# Substitutions in a nanobody against a regulator of chromosome condensation

The target is the regulator of chromosome condensation from Rotaria magnacalcarata, possibly just one domain of it.

Target sequence: MIWKQISMGAEHACALTDDGIVYVWGSNDDGQCGQPSKVETVPTPRELRLDNPINAISCGYYHTALVDENGRLLLFGNNEDRQLGRSMPDKFAGPMPVSIPDKVKAVACGNQHTVVLTVNGEVLVSGMK

Starting nanobody, numbered sequentially along the chain: QVQLVESGGGLVQAGGSLRLSCAASGFTSSSATFGWYRQAPGKEREFVAAILWRDGYTYYADSVKGRFTISRDNAKNTVYLQMNSLKPEDTAVYYCAVELAGFTPTGKSDLYWGQGTQVTVSS

A model of the two together, with the target as the first chain:
Amino acid sequence: MIWKQISMGAEHACALTDDGIVYVWGSNDDGQCGQPSKVETVPTPRELRLDNPINAISCGYYHTALVDENGRLLLFGNNEDRQLGRSMPDKFAGPMPVSIPDKVKAVACGNQHTVVLTVNGEVLVSGMK
Amino acid sequence: QVQLVESGGGLVQAGGSLRLSCAASGFTSSSATFGWYRQAPGKEREFVAAILWRDGYTYYADSVKGRFTISRDNAKNTVYLQMNSLKPEDTAVYYCAVELAGFTPTGKSDLYWGQGTQVTVSS
């Protein structure tokens, strides 16, 4: 197993292998580990089951962002500040694809917002900067 | 200006089915996300289902997964919610909503709501 990237939120973390497999652990109070709401904590790294391999990860304070191999943005966790690119719900535990005009090349999370770079070089944001 | 008109609500027995429609006008963005939301008496409005307009990806609240299906007809600018195996707990006013873009250069997005349609599931 070869690790490509890690990222940490306030109370959770994610790690990405060079094969595009994501592991998550820590608090899931807002769904930031992509687990059902009844799961409060993921105490050790757990593989997140996804449809496609992941190319990039980033953690905000209470949310998680993934970019899959097809350039789709996947988001989960806290959404009280629209950091998941939607006005509702206030949190979402399952990975939520978000509509972006072009494929996503890179993602970076701040504390309460999400920033994406598209393949066409455009910077788009959602949430509270 | 964007307008959303829901239809298809009504009274149905538990186990029955209904199909809701949301006709959209004044809408031109391919980056829009349509969603269905519901509000039962005495409860907060909750997410039901959403569809990405550009490529048709769908996602659902856990409470309706496997029973409800969201779909779209691009030619008619209409979004549907097929509700099967209805339960009394599904009783609510159902709202269609659209966000024209989830991500923007400024972080500001426009959210539009329909007026709602009542769904009542009797036991």

All structures and effects described here come from a predictive model, and real binding may differ.

## Trial 1: S31T

S31T, in CDR1, increased predicted affinity over the starting design. The serine had made a backbone hydrogen bond to target S99, whereas threonine rested against target S99 and P101. Its extra methyl group probably suited the nonpolar proline ring. This variant became the current lead.

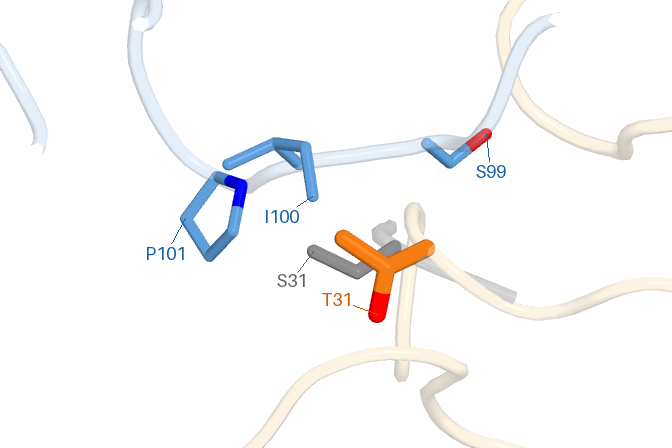
S31T beside target S99, I100 and P101, with the old side chain gray, the new one orange and target residues blue. In every panel, a dashed line is a polar contact in that particular model; the text goes by what most predictions agree on, which may be fewer bonds.

## Trial 2: A101K/G102Q

With A101K/G102Q in CDR3, predicted binding was weaker than for the current lead. Lysine, like alanine, only grazed target R82. Glutamine kept the glycine's backbone hydrogen bonds to target R82 and S126, and added contacts with target G85, R86, V98 and S99. These gains do not explain the decline, though a positive charge near the target's arginines may have contributed.

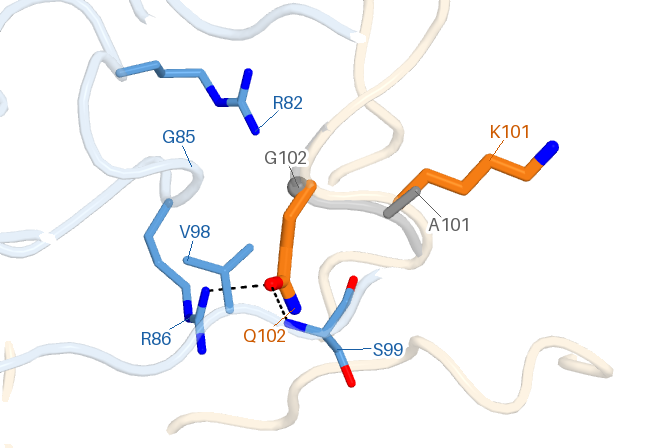
G102Q and A101K with target R82, G85, R86, V98 and S99.

## Trial 3: Y59D/F103L

Y59D/F103L left predicted affinity essentially unchanged, and the current lead stayed. In CDR2, aspartate replaced the tyrosine's hydrogen bond to target R86 with a salt bridge but lost target M96. In CDR3, F103 had filled a largely hydrophobic pocket formed by target L73, L75, G85, V98, I100, T114, V116 and L124 through S126. Leucine occupied it without reaching L75, G85, V98 or T114. Either both changes were mild, or one offset the other.

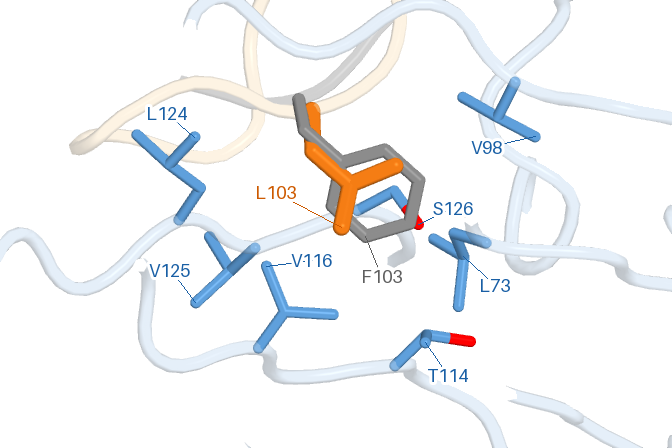
F103L among target L73, V98, T114, V116, L124, V125 and S126.

## Trial 4: T33K

Predicted affinity decreased sharply with T33K. This CDR1 threonine had lain against target R86 and hydrogen-bonded to it. Lysine lost both interactions and brought its positive charge close to the arginine's, making repulsion a likely cause.

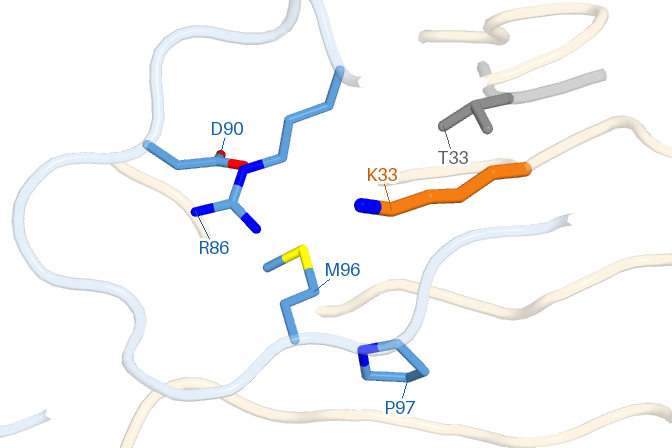
T33K with target R86, D90, M96 and P97.

## Trial 5: L52I/G102E/G107K

L52I/G102E/G107K scored far below the current lead. At CDR2 position 52, isoleucine kept target P97 but exchanged target V98 for R86, while K107 in CDR3 found no stable partner. Glutamate at 102 formed a salt bridge with target R86, yet the backbone hydrogen bonds to target R82 and S126 disappeared. Losing these loop anchors may have outweighed the new charge pair.

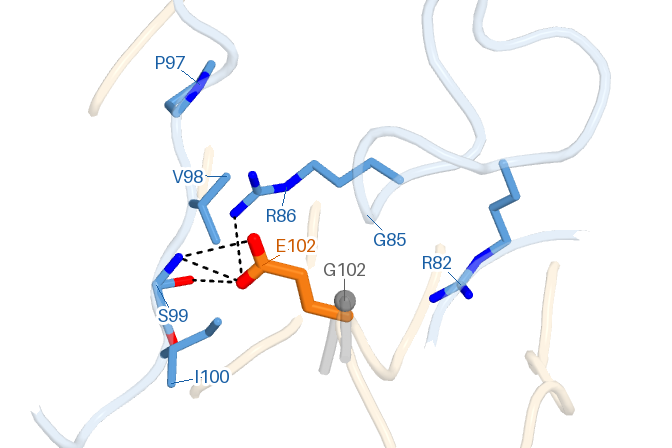
G102E with target R82, G85, R86 and P97 through I100.

## Trial 6: T31Y/E99D/G102V

For T31Y/E99D/G102V, predicted binding was much weaker, and the nanobody shifted on the target. Y31 still touched target P101. In CDR3, the binder's E99 had formed a salt bridge with target R82, which the shorter aspartate gave up while contacting target R86, S87 and M88. Valine at 102 lost the backbone bonds to target R82 and S126. Releasing R82 at both positions plausibly unsettled the loop.

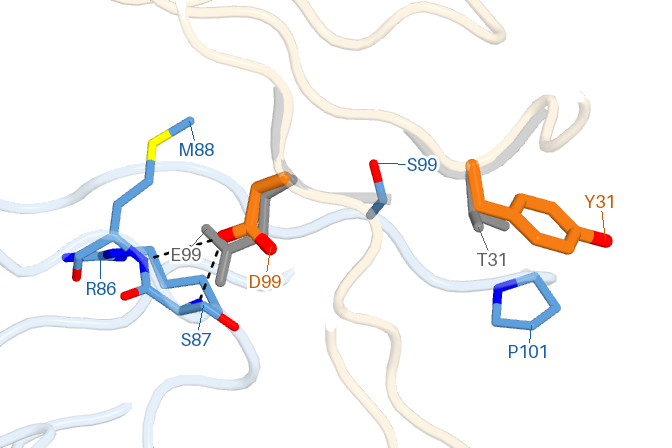
E99D and T31Y with target R86, S87, M88, S99 and P101, the old binder superposed on the new pose.

## Trial 7: Y59R

Y59R alone gave a far lower predicted affinity. Arginine hydrogen-bonded to the backbone of target P95 and lay along target M96 and P97, but lost the tyrosine's contacts with target R86 and F92. Binder T33 also let go of R86. Since aspartate had been tolerated here alongside F103L, a long, positive side chain probably fitted poorly so near R86.

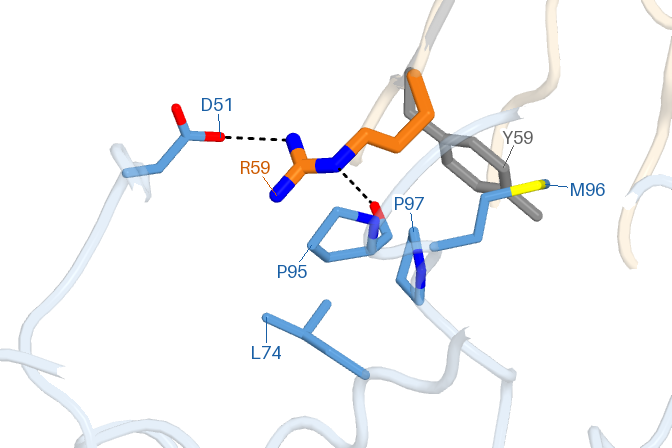
Y59R with target D51, L74, P95, M96 and P97, the old binder superposed on the new pose.

## Trial 8: A50I/G102E/F103Y

A large drop in predicted affinity followed A50I/G102E/F103Y. Isoleucine in CDR2 reached target R86 and P97, where alanine had made no lasting contact, and binder T33 lost R86. E102 again paired with target R86 while losing the backbone bonds to target R82 and S126. Y103 stayed in the pocket and hydrogen-bonded to the backbone of target Q83. Crowding around R86, the lost anchors or the cost of burying a hydroxyl could each have contributed.

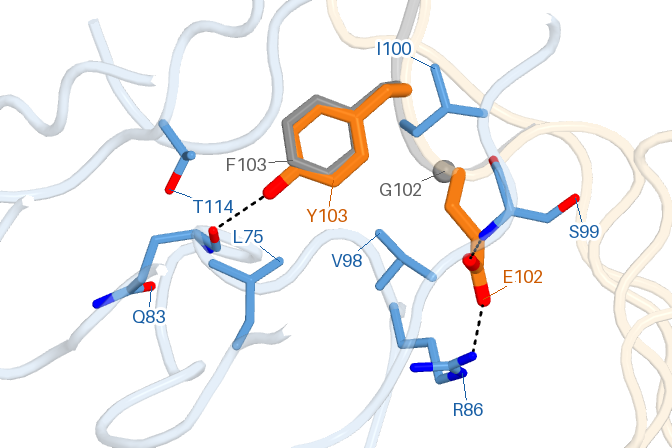
F103Y and G102E with target L75, Q83, R86, V98, S99, I100 and T114.

## Trial 9: L52A/F103K

L52A/F103K scored far below the current lead, and the complex could not be modelled reliably. Alanine removed most of the side chain that had covered target P97 and V98, and lysine put a charge at the position that had filled the hydrophobic pocket. Burying a charge is usually costly, but there were no dependable new contacts to confirm this explanation.

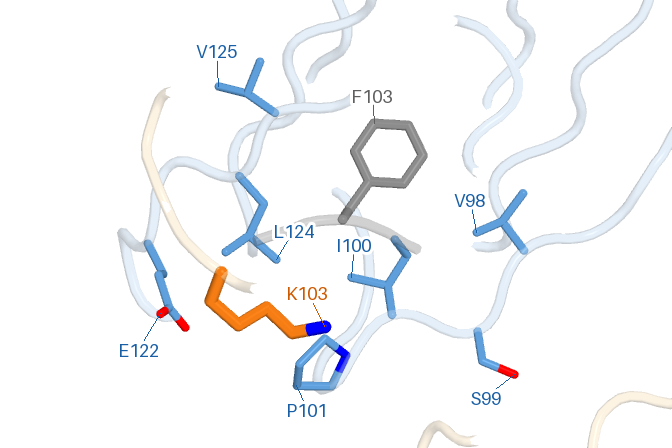
F103K, superposed on the earlier design's pose, with target V98 through P101, E122, L124 and V125.

## Trial 10: Y57R/Y59S

Predicted affinity was higher with Y57R/Y59S, both in CDR2. Y57 had touched target P97; arginine instead hydrogen-bonded to the backbone of target V98 and lay against target R72, despite their like charges. Arginines can stack, which may have softened the repulsion. S59 touched target F92 and P97 without the tyrosine's hydrogen bond to target R86, so that bond appeared dispensable. Both substitutions entered the current lead, their separate effects unknown.

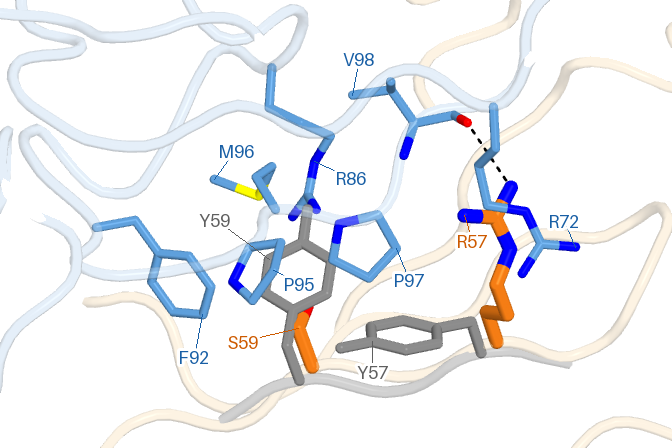
Y59S and Y57R with target R72, R86, F92 and P95 through V98.

## Trial 11: R54S/P105S

R54S/P105S made predicted binding much weaker, and the nanobody moved. In CDR2, R54 had hydrogen-bonded to the backbone of target I100, whereas the short serine only brushed target P97. In CDR3, P105 had rested on target L124, which serine scarcely reached. Either lost contact might have helped hold the original orientation.

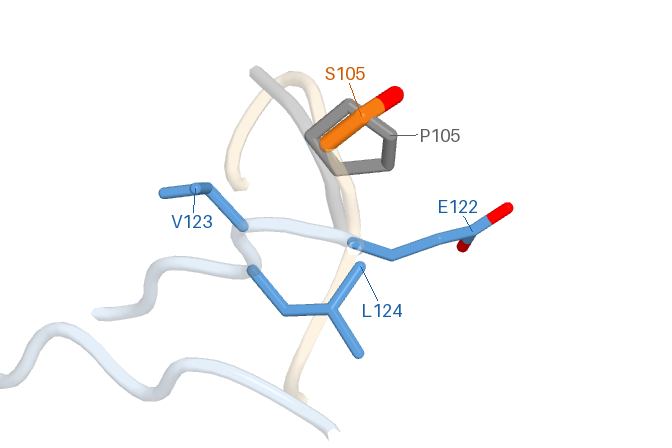
P105S beside target E122, V123 and L124.

## Trial 12: R54T/T104Y

With R54T/T104Y, predicted affinity again decreased steeply and the binding position shifted. Y104 in CDR3 preserved the threonine's main-chain hydrogen bond with target V125. T54 lost the bond to target I100, and binder L52 left target P97 and V98. Two short replacements with similar results suggested that arginine's reach mattered, although neither was tested alone.

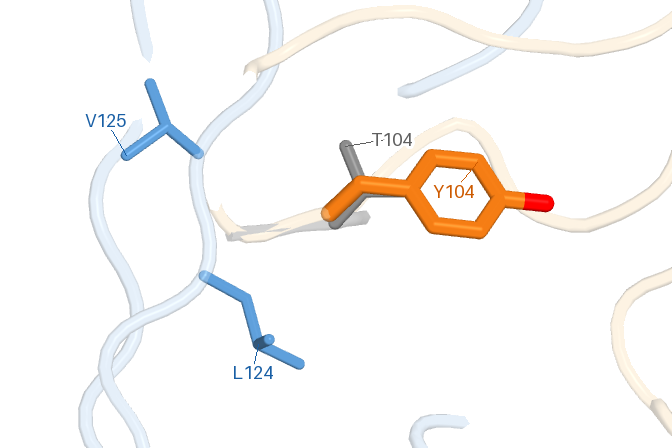
T104Y beside target L124 and V125.

## Trial 13: S59Y/G102P/L111N

S59Y/G102P/L111N scored above the current lead. The restored Y59 covered target F92, M96 and P97. Proline kept the glycine's backbone bonds to target R82 and S126 and added packing against target G85, V98 and S99, perhaps also stiffening CDR3 in a suitable shape. Later in that loop, N111 hydrogen-bonded to target S87, which leucine had hardly touched. Binder E99 gained a salt bridge with target R86. All three substitutions were carried forward, with the credit undivided.

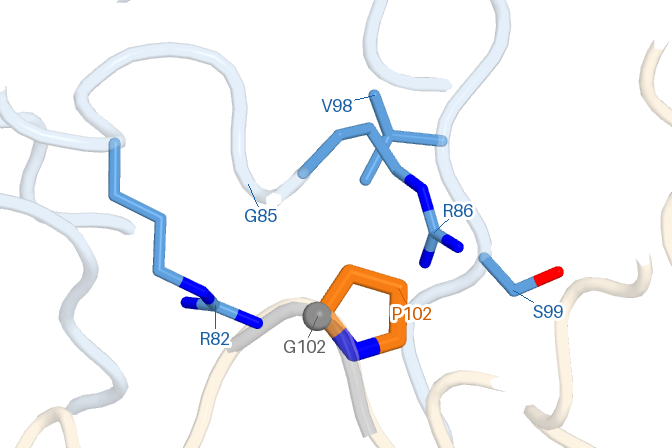
G102P with target R82, G85, R86, V98 and S99.

## Trial 14: P102I/P105I/T106E

Predicted affinity was far lower for P102I/P105I/T106E, all in CDR3. I102 touched target G85 and R86 but lost the backbone bonds to target R82 and S126. I105 loosened the contact with target L124, E106 lost the threonine's backbone bond to target K129, and binder E99 no longer paired with target R82. Removing both prolines may have let the loop slip from its anchors.

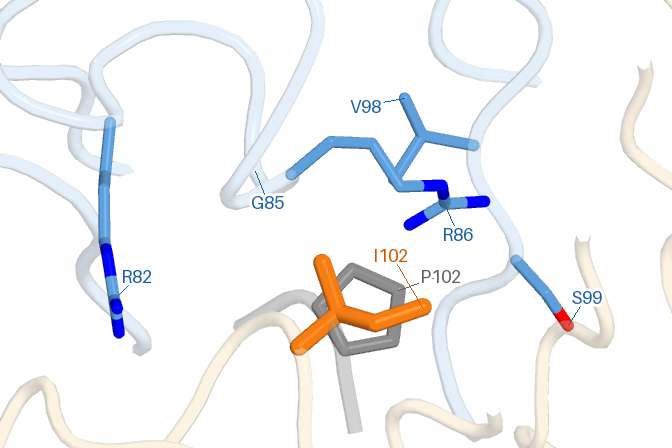
P102I with target R82, G85, R86, V98 and S99.

## Trial 15: P105S/T106S/K108R

P105S/T106S/K108R made little difference to predicted binding and was not adopted. The serines gave up the packing on target L124 and the backbone bond to target K129, while neither lysine nor arginine at 108 engaged the target steadily. This stretch of CDR3 thus seemed forgiving, pointing toward R54S in trial 11 and P102I in trial 14 as the likelier causes of those declines.

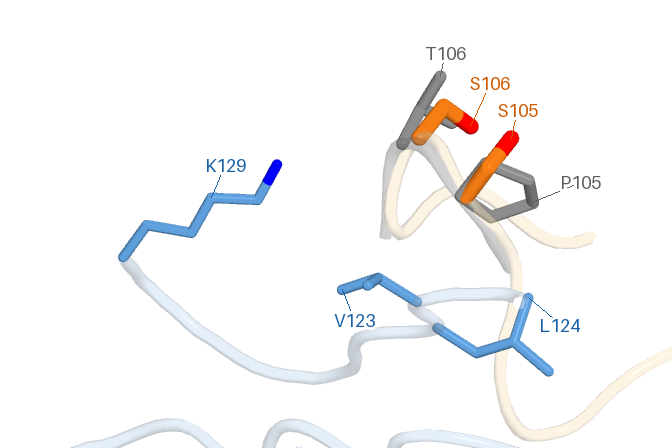
P105S and T106S with target V123, L124 and K129.

## What the predictions favor

The best design came from trial 13 and carried S31T/Y57R/G102P/L111N relative to the start. Its predicted binding was much stronger than the starting nanobody's, and its interface was modelled with confidence.

Final sequence: QVQLVESGGGLVQAGGSLRLSCAASGFTSSTATFGWYRQAPGKEREFVAAILWRDGRTYYADSVKGRFTISRDNAKNTVYLQMNSLKPEDTAVYYCAVELAPFTPTGKSDNYWGQGTQVTVSS

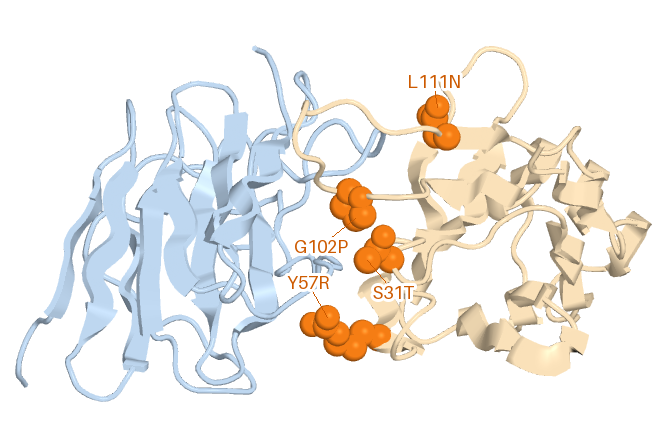
The final complex, with the target pale blue, the binder pale orange and side chains that differ from the start shown as orange spheres.

The predictions favor a hydrophobic side chain at binder position 103, where phenylalanine filled the target's pocket and leucine appeared tolerable. Beside it, they favor proline or glycine at 102, with backbone bonds to target R82 and S126, and a main chain at 104 that pairs with target V125. Binder positions 105, 106 and 108 seemed less demanding.

Around target R82, R86 and S87, the favored partners were glutamate at binder position 99 and small polar residues, T33 and N111. Along the target's stretch from F92 to P101, they were T31, L52, Y59 and a long hydrogen-bond donor, R54, with R57 accommodated beside target R72. Framework Y37, R45 and F47 covered target M88 and P89 in the final design.

The predictions argue against positive side chains at binder positions 33 and 59, near target R86. Less directly, because these changes came in combinations, they also argue against a charge at 103, short residues at 54, and long or branched residues at 102, even when those add contacts.